A helical protein surface crowded with lysine, arginine and glutamate sets an antibody an awkward chemical problem. Charged groups give up water reluctantly, so a binder must offer them partners while reaching the nonpolar side chains scattered among them. The site considered here is such a surface, on the catalytic subunit of an archaeal molybdopterin synthase.

The target sequence is: MIRVSNEDFNIDVETKALLKNHPEIGGLVNFVGVVRNVGYNKGVEKEAEFIEFECYEQMASKKLEELKNRAIEKFNIIDATLIHRIGTLKVGDNIVLIVVGAKHRKEAFLACEYLIDSLKEEVPIWKKEFSKDGSYWVEQH

The starting antibody Fv is: VH: QVQLVQSGAEVKKPGASVKVSCKAFGYNFTKYDIHWVRQAPGQGLEWVGWIYPHPGVTNYAQKFQGRVTMTRDTSISTAYMELSRLRSDDTAVYYCARAEGIVLYLGIWGQGTMVTVSS VL: DIQMTQSPSSVSASVGDRVTIACRASESISSNLNWYQQRPGKAPQLLIYAASNLHSGVPSRFSGSGSGTDFTLTINSLQPEDFATYYCQQGKRLSGTFGGGTKLEIK

Co-folded model of the target and the binder:
Amino acid sequence: MIRVSNEDFNIDVETKALLKNHPEIGGLVNFVGVVRNVGYNKGVEKEAEFIEFECYEQMASKKLEELKNRAIEKFNIIDATLIHRIGTLKVGDNIVLIVVGAKHRKEAFLACEYLIDSLKEEVPIWKKEFSKDGSYWVEQH
Amino acid sequence: QVQLVQSGAEVKKPGASVKVSCKAFGYNFTKYDIHWVRQAPGQGLEWVGWIYPHPGVTNYAQKFQGRVTMTRDTSISTAYMELSRLRSDDTAVYYCARAEGIVLYLGIWGQGTMVTVSS
Amino acid sequence: DIQMTQSPSSVSASVGDRVTIACRASESISSNLNWYQQRPGKAPQLLIYAASNLHSGVPSRFSGSGSGTDFTLTINSLQPEDFATYYCQQGKRLSGTFGGGTKLEIK
């Protein structure tokens, strides 16, 4: 499952959906990115109030699908779900969900780390952090 | 600055093995694949295999399966390619290269290592 | 096992010419096609990735096009430094196979 959407996701629903489609899964790893009360502007730490995420949805979805397929090729995992929210998010809100299903735990952990790191570096989703000092734009990567 | 620096030229006899090193500088070595590509004199580029340094997952071209071993030492940011049971048609320049993204493309190349196999 | 076929194997052209080089994949690779330049005695260098994206520092006279199985590298207004061999490579699989190369000779 690949989704780029304004809507929140339900971790339990997405986890169960992946397991239902793949009874051979023996290890499953979730990663959830959430909005912190602290952000960075050019390496300087600032208190964050909210974040706005923007992207070209079709391009971002294509990149996420390619990333999933690469992780399967590298780590021989069974499948993964990648969901990234867009729009305005507040402190404590969910940002991103990655669910990795694999036969065993080792490749699930390794693939999950690969997926979140690569998502941040290669998928064109931009964020703007709003802080008490004013708004600023943080480039992805 | 990002770069890959390879070990020096090797001369080997048929039946021997060679181990070429590729030291990475200026980036997180564990986050990117290292690909090995060779080029026989006057010939085109031939993909040999790749290694993802963490955890050391590898994949080799079928032609080299059973003769090539790719390893790494993450403490010194170095990848290695060992080719065994050398024969004269293994004479080539061996390159390491870093894959740059989720779509495979090789943006950073080492300078190449000439391996000569002769009796 | 995606096979890559390049044509022509060599071409002679003059400074200022427009040159095209073709690359064909044995199956669809979507837009996952890279182009490399190799000057004599040097390592290959990336020119274009994902069919049409210029790598950093590549002159705008280079362009790439195509999707699926048929791809083209174009050099507009050929310069003396463009004397080199050009390789395509499929990037759909991590086992990234190369085309046979096209040697560009400048008259």

Residues are numbered sequentially along each chain. All structures and outcomes below come from computational prediction, and none from experiment. Each design is built on, and compared with, the best so far, called the parent.

The first design carries light-chain G91D, replacing a glycine whose backbone hydrogen-bonds to target R70. Predicted binding is greatly reduced, and the antibody can no longer be placed reliably. Although aspartate might seem a natural partner for arginine, the loop probably lacks room for it.

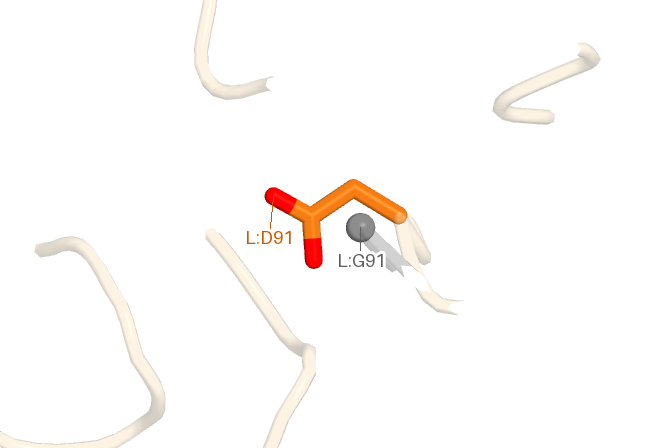
Light-chain G91D is shown with no target residue near enough to draw; in close-ups, old side chains are gray, new ones orange and target residues blue. Here and below, any dashes link polar atoms that lie close in one sampled model; the description keeps to bonds found in a majority of the models.

Heavy-chain V57Y and light-chain S95D together replace residues that only graze target K74 and E73, respectively. The result is a large predicted loss, with no dependable binding geometry. Either the bulky ring or an acid near E73 could be responsible.

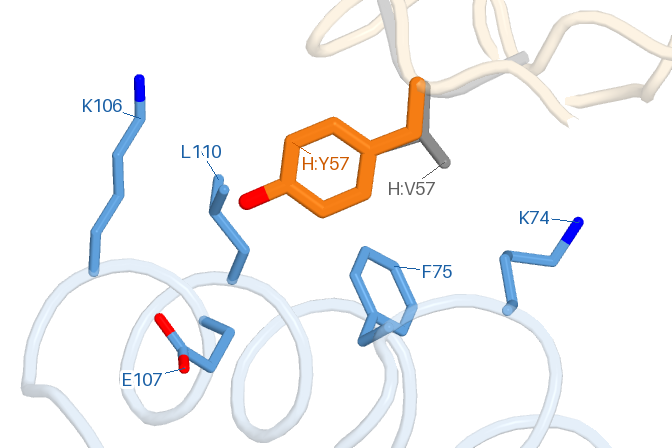
Heavy-chain V57Y is shown with target K74, F75, K106, E107 and L110.

Heavy-chain V57I changes the same valine at the edge of target K74, this time alone. The swap is predicted to be helpful and enters the parent. Isoleucine packs against target F75, suggesting that one extra carbon is enough to reach this nonpolar patch.

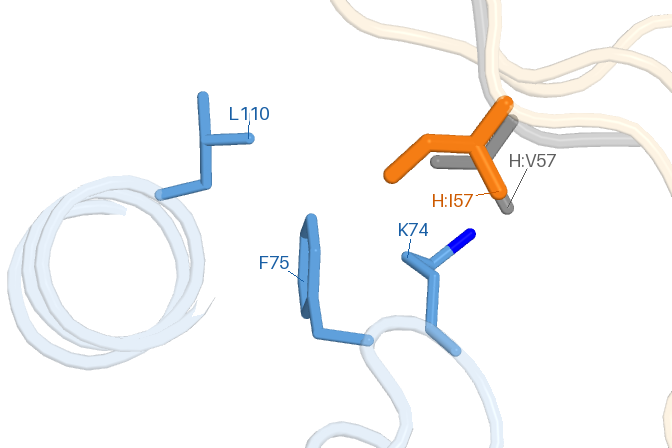
Heavy-chain V57I is shown with target K74, F75 and L110.

Light-chain L94Y replaces a leucine that lies against target R70 and E73 and hydrogen-bonds to E73 through its backbone. It is expected to reduce affinity sharply. No credible complex emerges, perhaps because a rigid phenol cannot fit where leucine does.

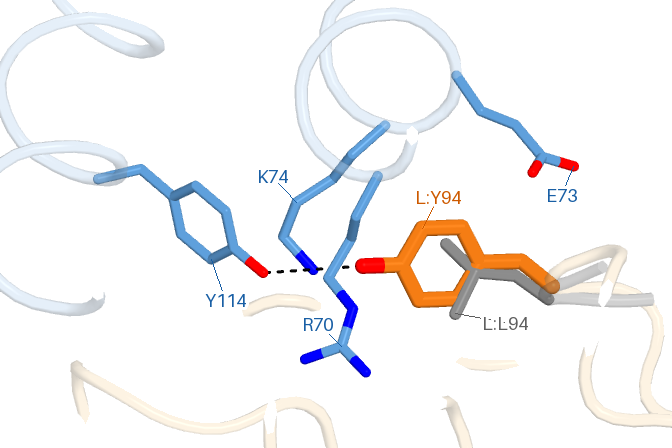
Light-chain L94Y is shown with target R70, E73, K74 and Y114.

Heavy-chain P55L alters a proline resting on target L110. Predicted binding is essentially unchanged, so the parent stays. Leucine reaches target F75 as well as L110, but heavy-chain Y52 loses its own contact with F75, and heavy-chain K31 loses a salt bridge to target D117. These changes may cancel out.

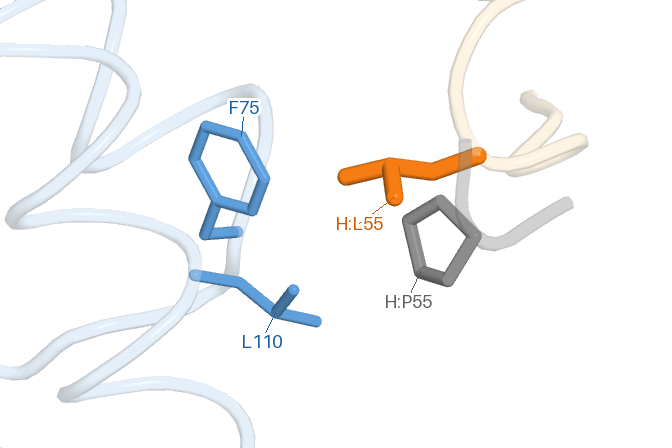
Heavy-chain P55L is shown with target F75 and L110.

In CDR-H3, heavy-chain I102Q replaces an isoleucine that contacts target E66, L67 and E122 while its backbone bonds to R70. The swap is predicted to be very harmful, leaving the position of the antibody uncertain. A polar amide is probably a poor match for L67 and the aliphatic stems of the glutamates.

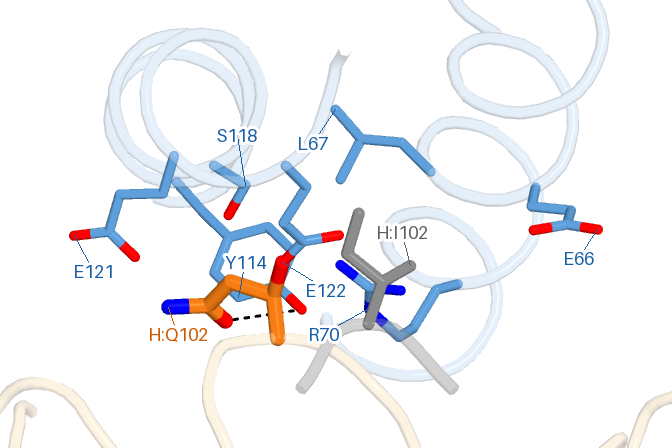
Heavy-chain I102Q is shown among target residues including E66, L67, R70 and E122.

Heavy-chain L104G is paired with light-chain K92S. The leucine only brushes target R70, and the lysine backbone hydrogen-bonds to it. By the model, this design is far less likely to bind, and it finds no well-defined placement. Trimming both side chains may loosen the loops around the arginine, though their separate effects are unknown.

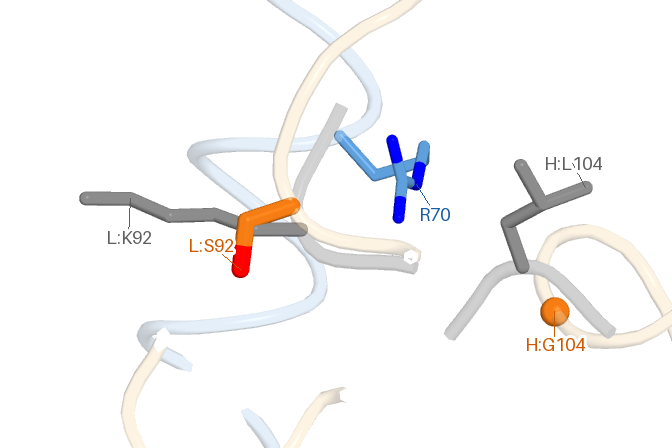
Light-chain K92S and heavy-chain L104G are overlaid on the parent's pose beside target R70.

Another design combines heavy-chain G101Y, at a glycine in marginal contact with target E122, with light-chain G91E and L94H, at the glycine bonded to target R70 and the leucine against R70 and E73. Predicted binding falls steeply. Without a trustworthy complex no single swap can be blamed, although replacing glycines may crowd or reshape the loops.

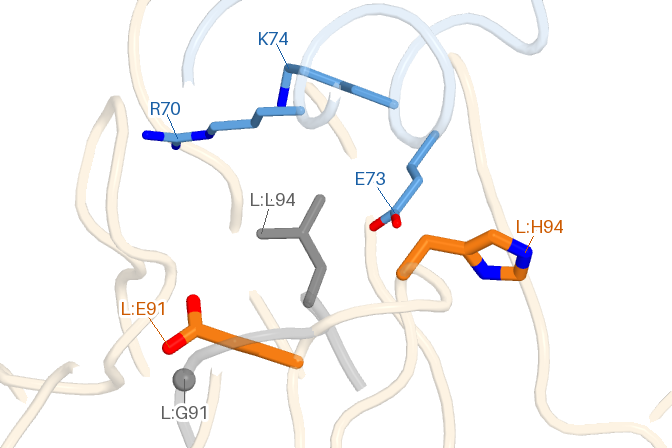
Light-chain L94H and G91E are shown with target R70, E73 and K74.

Light-chain S31D and G96I both change residues with no persistent target contact. The pair gives a predicted gain and is carried forward. The aspartate sits near the like-charged target E66 and the isoleucine makes no lasting contact, so their own contacts do not explain the result. Elsewhere, heavy-chain I102 now meets target K63 and heavy-chain L104 settles against R70, hinting at an indirect adjustment of the loops.

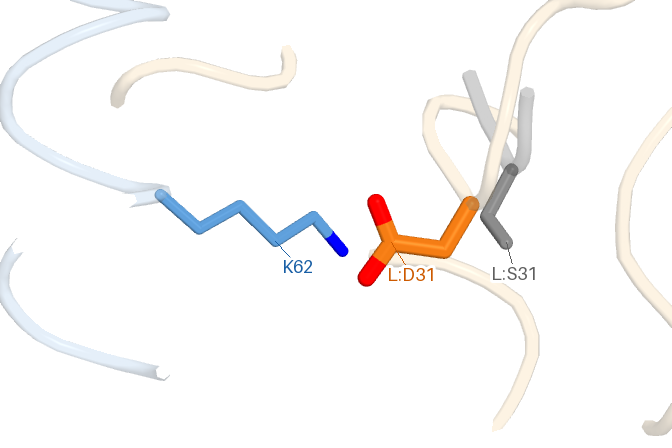
Light-chain S31D is shown with target K62.

Heavy-chain D33L replaces the aspartate that forms a salt bridge with target K74. Affinity is expected to drop greatly, and no reliable bound arrangement remains. The likely cost is covering a lysine without supplying its countercharge.

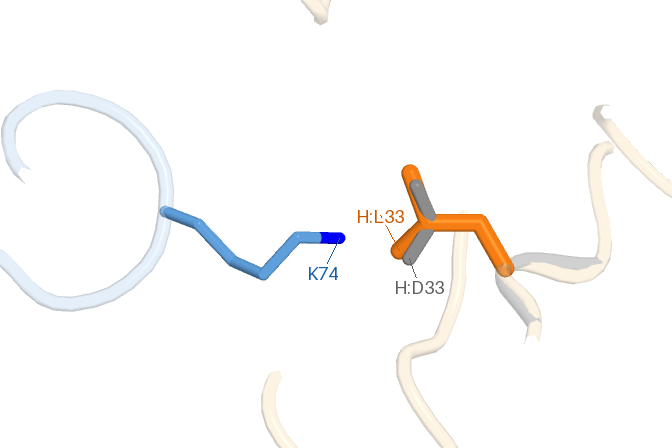
Heavy-chain D33L is overlaid on the parent's pose beside target K74.

Heavy-chain P55A returns to the proline on target L110. Predicted binding is improved, and this design becomes the parent. Alanine keeps the L110 contact, while neighbouring heavy-chain H54 gains a hydrogen bond to target E113. A small residue may let the loop relax without disturbing nearby contacts as leucine does.

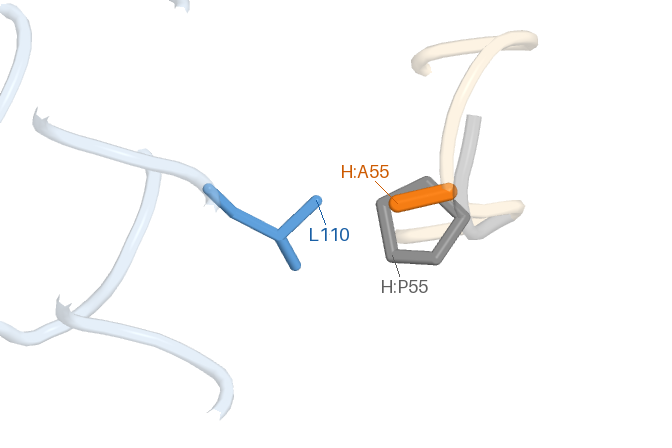
Heavy-chain P55A is shown with target L110.

Light-chain D31E, N32F and K92Q arrive together. In the current parent, the aspartate bridges to target K62 while lying near E66, the asparagine has no stable contact, and the lysine backbone bonds to target R70. The combination is expected to enhance affinity, and all three swaps are kept. Glutamate and glutamine preserve the earlier interactions, while phenylalanine adds packing against E66, a plausible contribution that this design does not isolate.

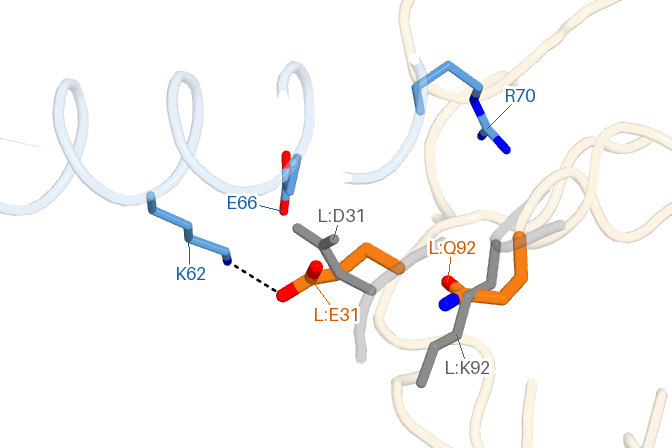
Light-chain D31E and K92Q are shown with target K62, E66 and R70.

Light-chain L94H now appears alone, at a leucine that spans target R70, E73 and K74. A large predicted loss follows. Histidine retains the packing and backbone bond at E73 and adds another hydrogen bond there, but gives up R70 and K74. Light-chain F32 picks up contact with R70, while light-chain E31 parts from target K62 and E66. Taken with the tyrosine result, this suggests that aliphatic packing is worth more here than a polar ring.

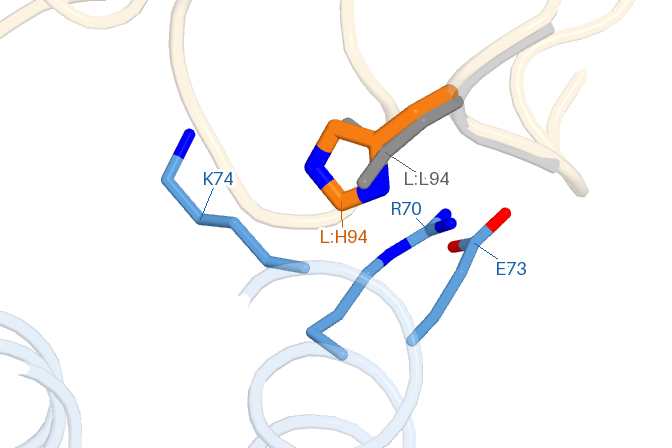
Light-chain L94H is shown with target R70, E73 and K74.

Light-chain Q92K restores the original lysine where the glutamine backbone bonds to target R70. The swap is predicted to be harmless but offers no advantage, so glutamine stays. The bond persists, as is reasonable for a main-chain interaction. The earlier three-swap gain therefore probably comes from light-chain D31E, N32F or both.

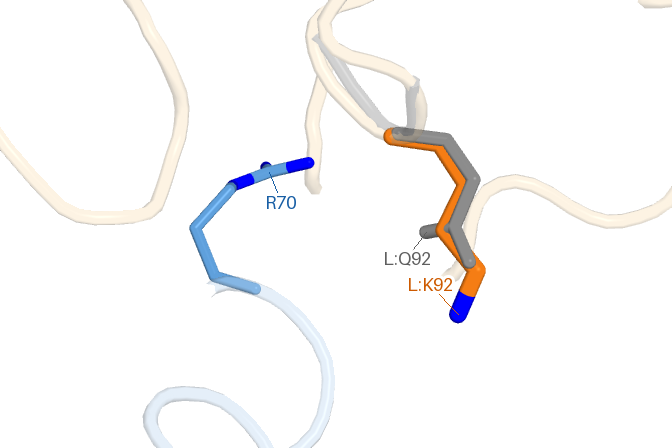
Light-chain Q92K is shown with target R70.

Heavy-chain K31D, D33E and I102V alter the salt-bridge partners of target D117 and K74, along with the isoleucine against L67 and E122. The model finds this design much less likely to bind and cannot settle on a complex. Charge reversal facing D117, a longer acid at K74 and a shorter nonpolar side chain could each contribute.

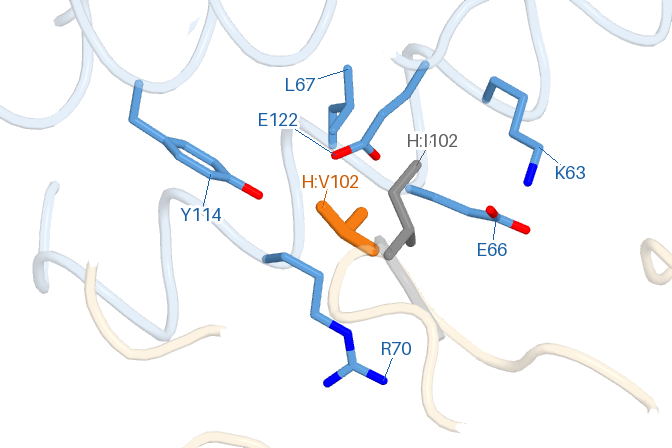
Heavy-chain I102V is shown with target K63, E66, L67, R70, Y114 and E122.

Heavy-chain I102W changes that same isoleucine, alongside light-chain R93K at an arginine that skims target R70 and E73. Predicted binding is strongly reduced. Tryptophan keeps the backbone bond to R70 and touches target K63, E66 and E122, but loses L67. The new lysine only grazes E73, and light-chain E31 loses its bridge to target K62. The indole may be too large to seat against L67, although the lysine's share is unresolved.

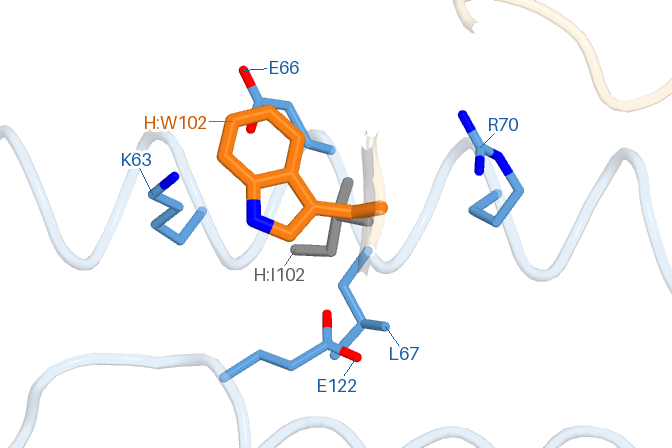
Heavy-chain I102W is shown with target K63, E66, L67, R70 and E122.

Light-chain G91Q puts a neutral side chain on the glycine whose backbone bonds to target R70. It is predicted to be highly harmful. Glutamine makes no sustained target contact, and adjacent light-chain Q92 also loses its bond to R70. Since both aspartate and glutamine fare badly alone, space or backbone shape seems a likelier constraint than charge.

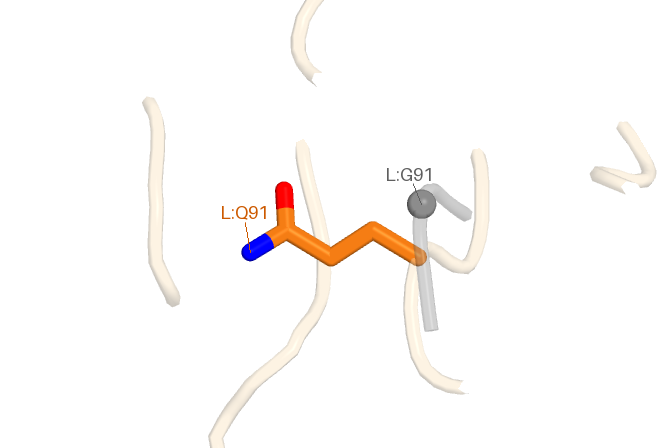
Light-chain G91Q is shown with no target residue within drawing distance.

The best design overall carries heavy-chain P55A and V57I with light-chain S31E, N32F, K92Q and G96I. Its predicted binding is far better than that of the start, and its interface is modelled with confidence.

Its sequence is: VH: QVQLVQSGAEVKKPGASVKVSCKAFGYNFTKYDIHWVRQAPGQGLEWVGWIYPHAGITNYAQKFQGRVTMTRDTSISTAYMELSRLRSDDTAVYYCARAEGIVLYLGIWGQGTMVTVSS VL: DIQMTQSPSSVSASVGDRVTIACRASESISEFLNWYQQRPGKAPQLLIYAASNLHSGVPSRFSGSGSGTDFTLTINSLQPEDFATYYCQQGQRLSITFGGGTKLEIK

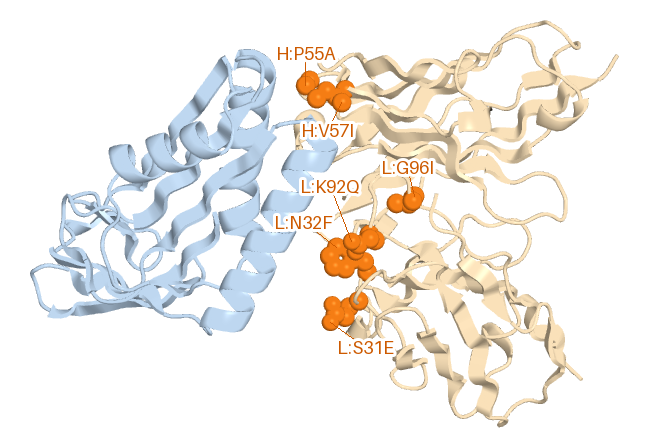
The whole final complex is shown with the target in pale blue, the binder in pale orange and side chains that differ from the start as orange spheres.

The predictions favor a binder that holds target R70 through the backbones of heavy-chain I102 and light-chain G91 and Q92, with heavy-chain L104 alongside. Light-chain position 91 is best left as glycine, whereas 92 accepts glutamine or lysine. Medium-sized aliphatic side chains are preferred at heavy-chain 102, against target L67 and E122, and at light-chain 94, across target R70, E73 and K74. On the nonpolar patch, isoleucine at heavy-chain 57 suits target F75, and alanine at heavy-chain 55 suits L110.

Around this core, the favored design pairs heavy-chain D33 with target K74, heavy-chain K31 with target D117 and light-chain E31 with target K62, and it lays light-chain F32 against target E66. The predictions argue against adding a side chain at light-chain 91, putting polar or bulky aromatic groups at light-chain 94 or heavy-chain 102, and leaving target K74 without its acidic partner.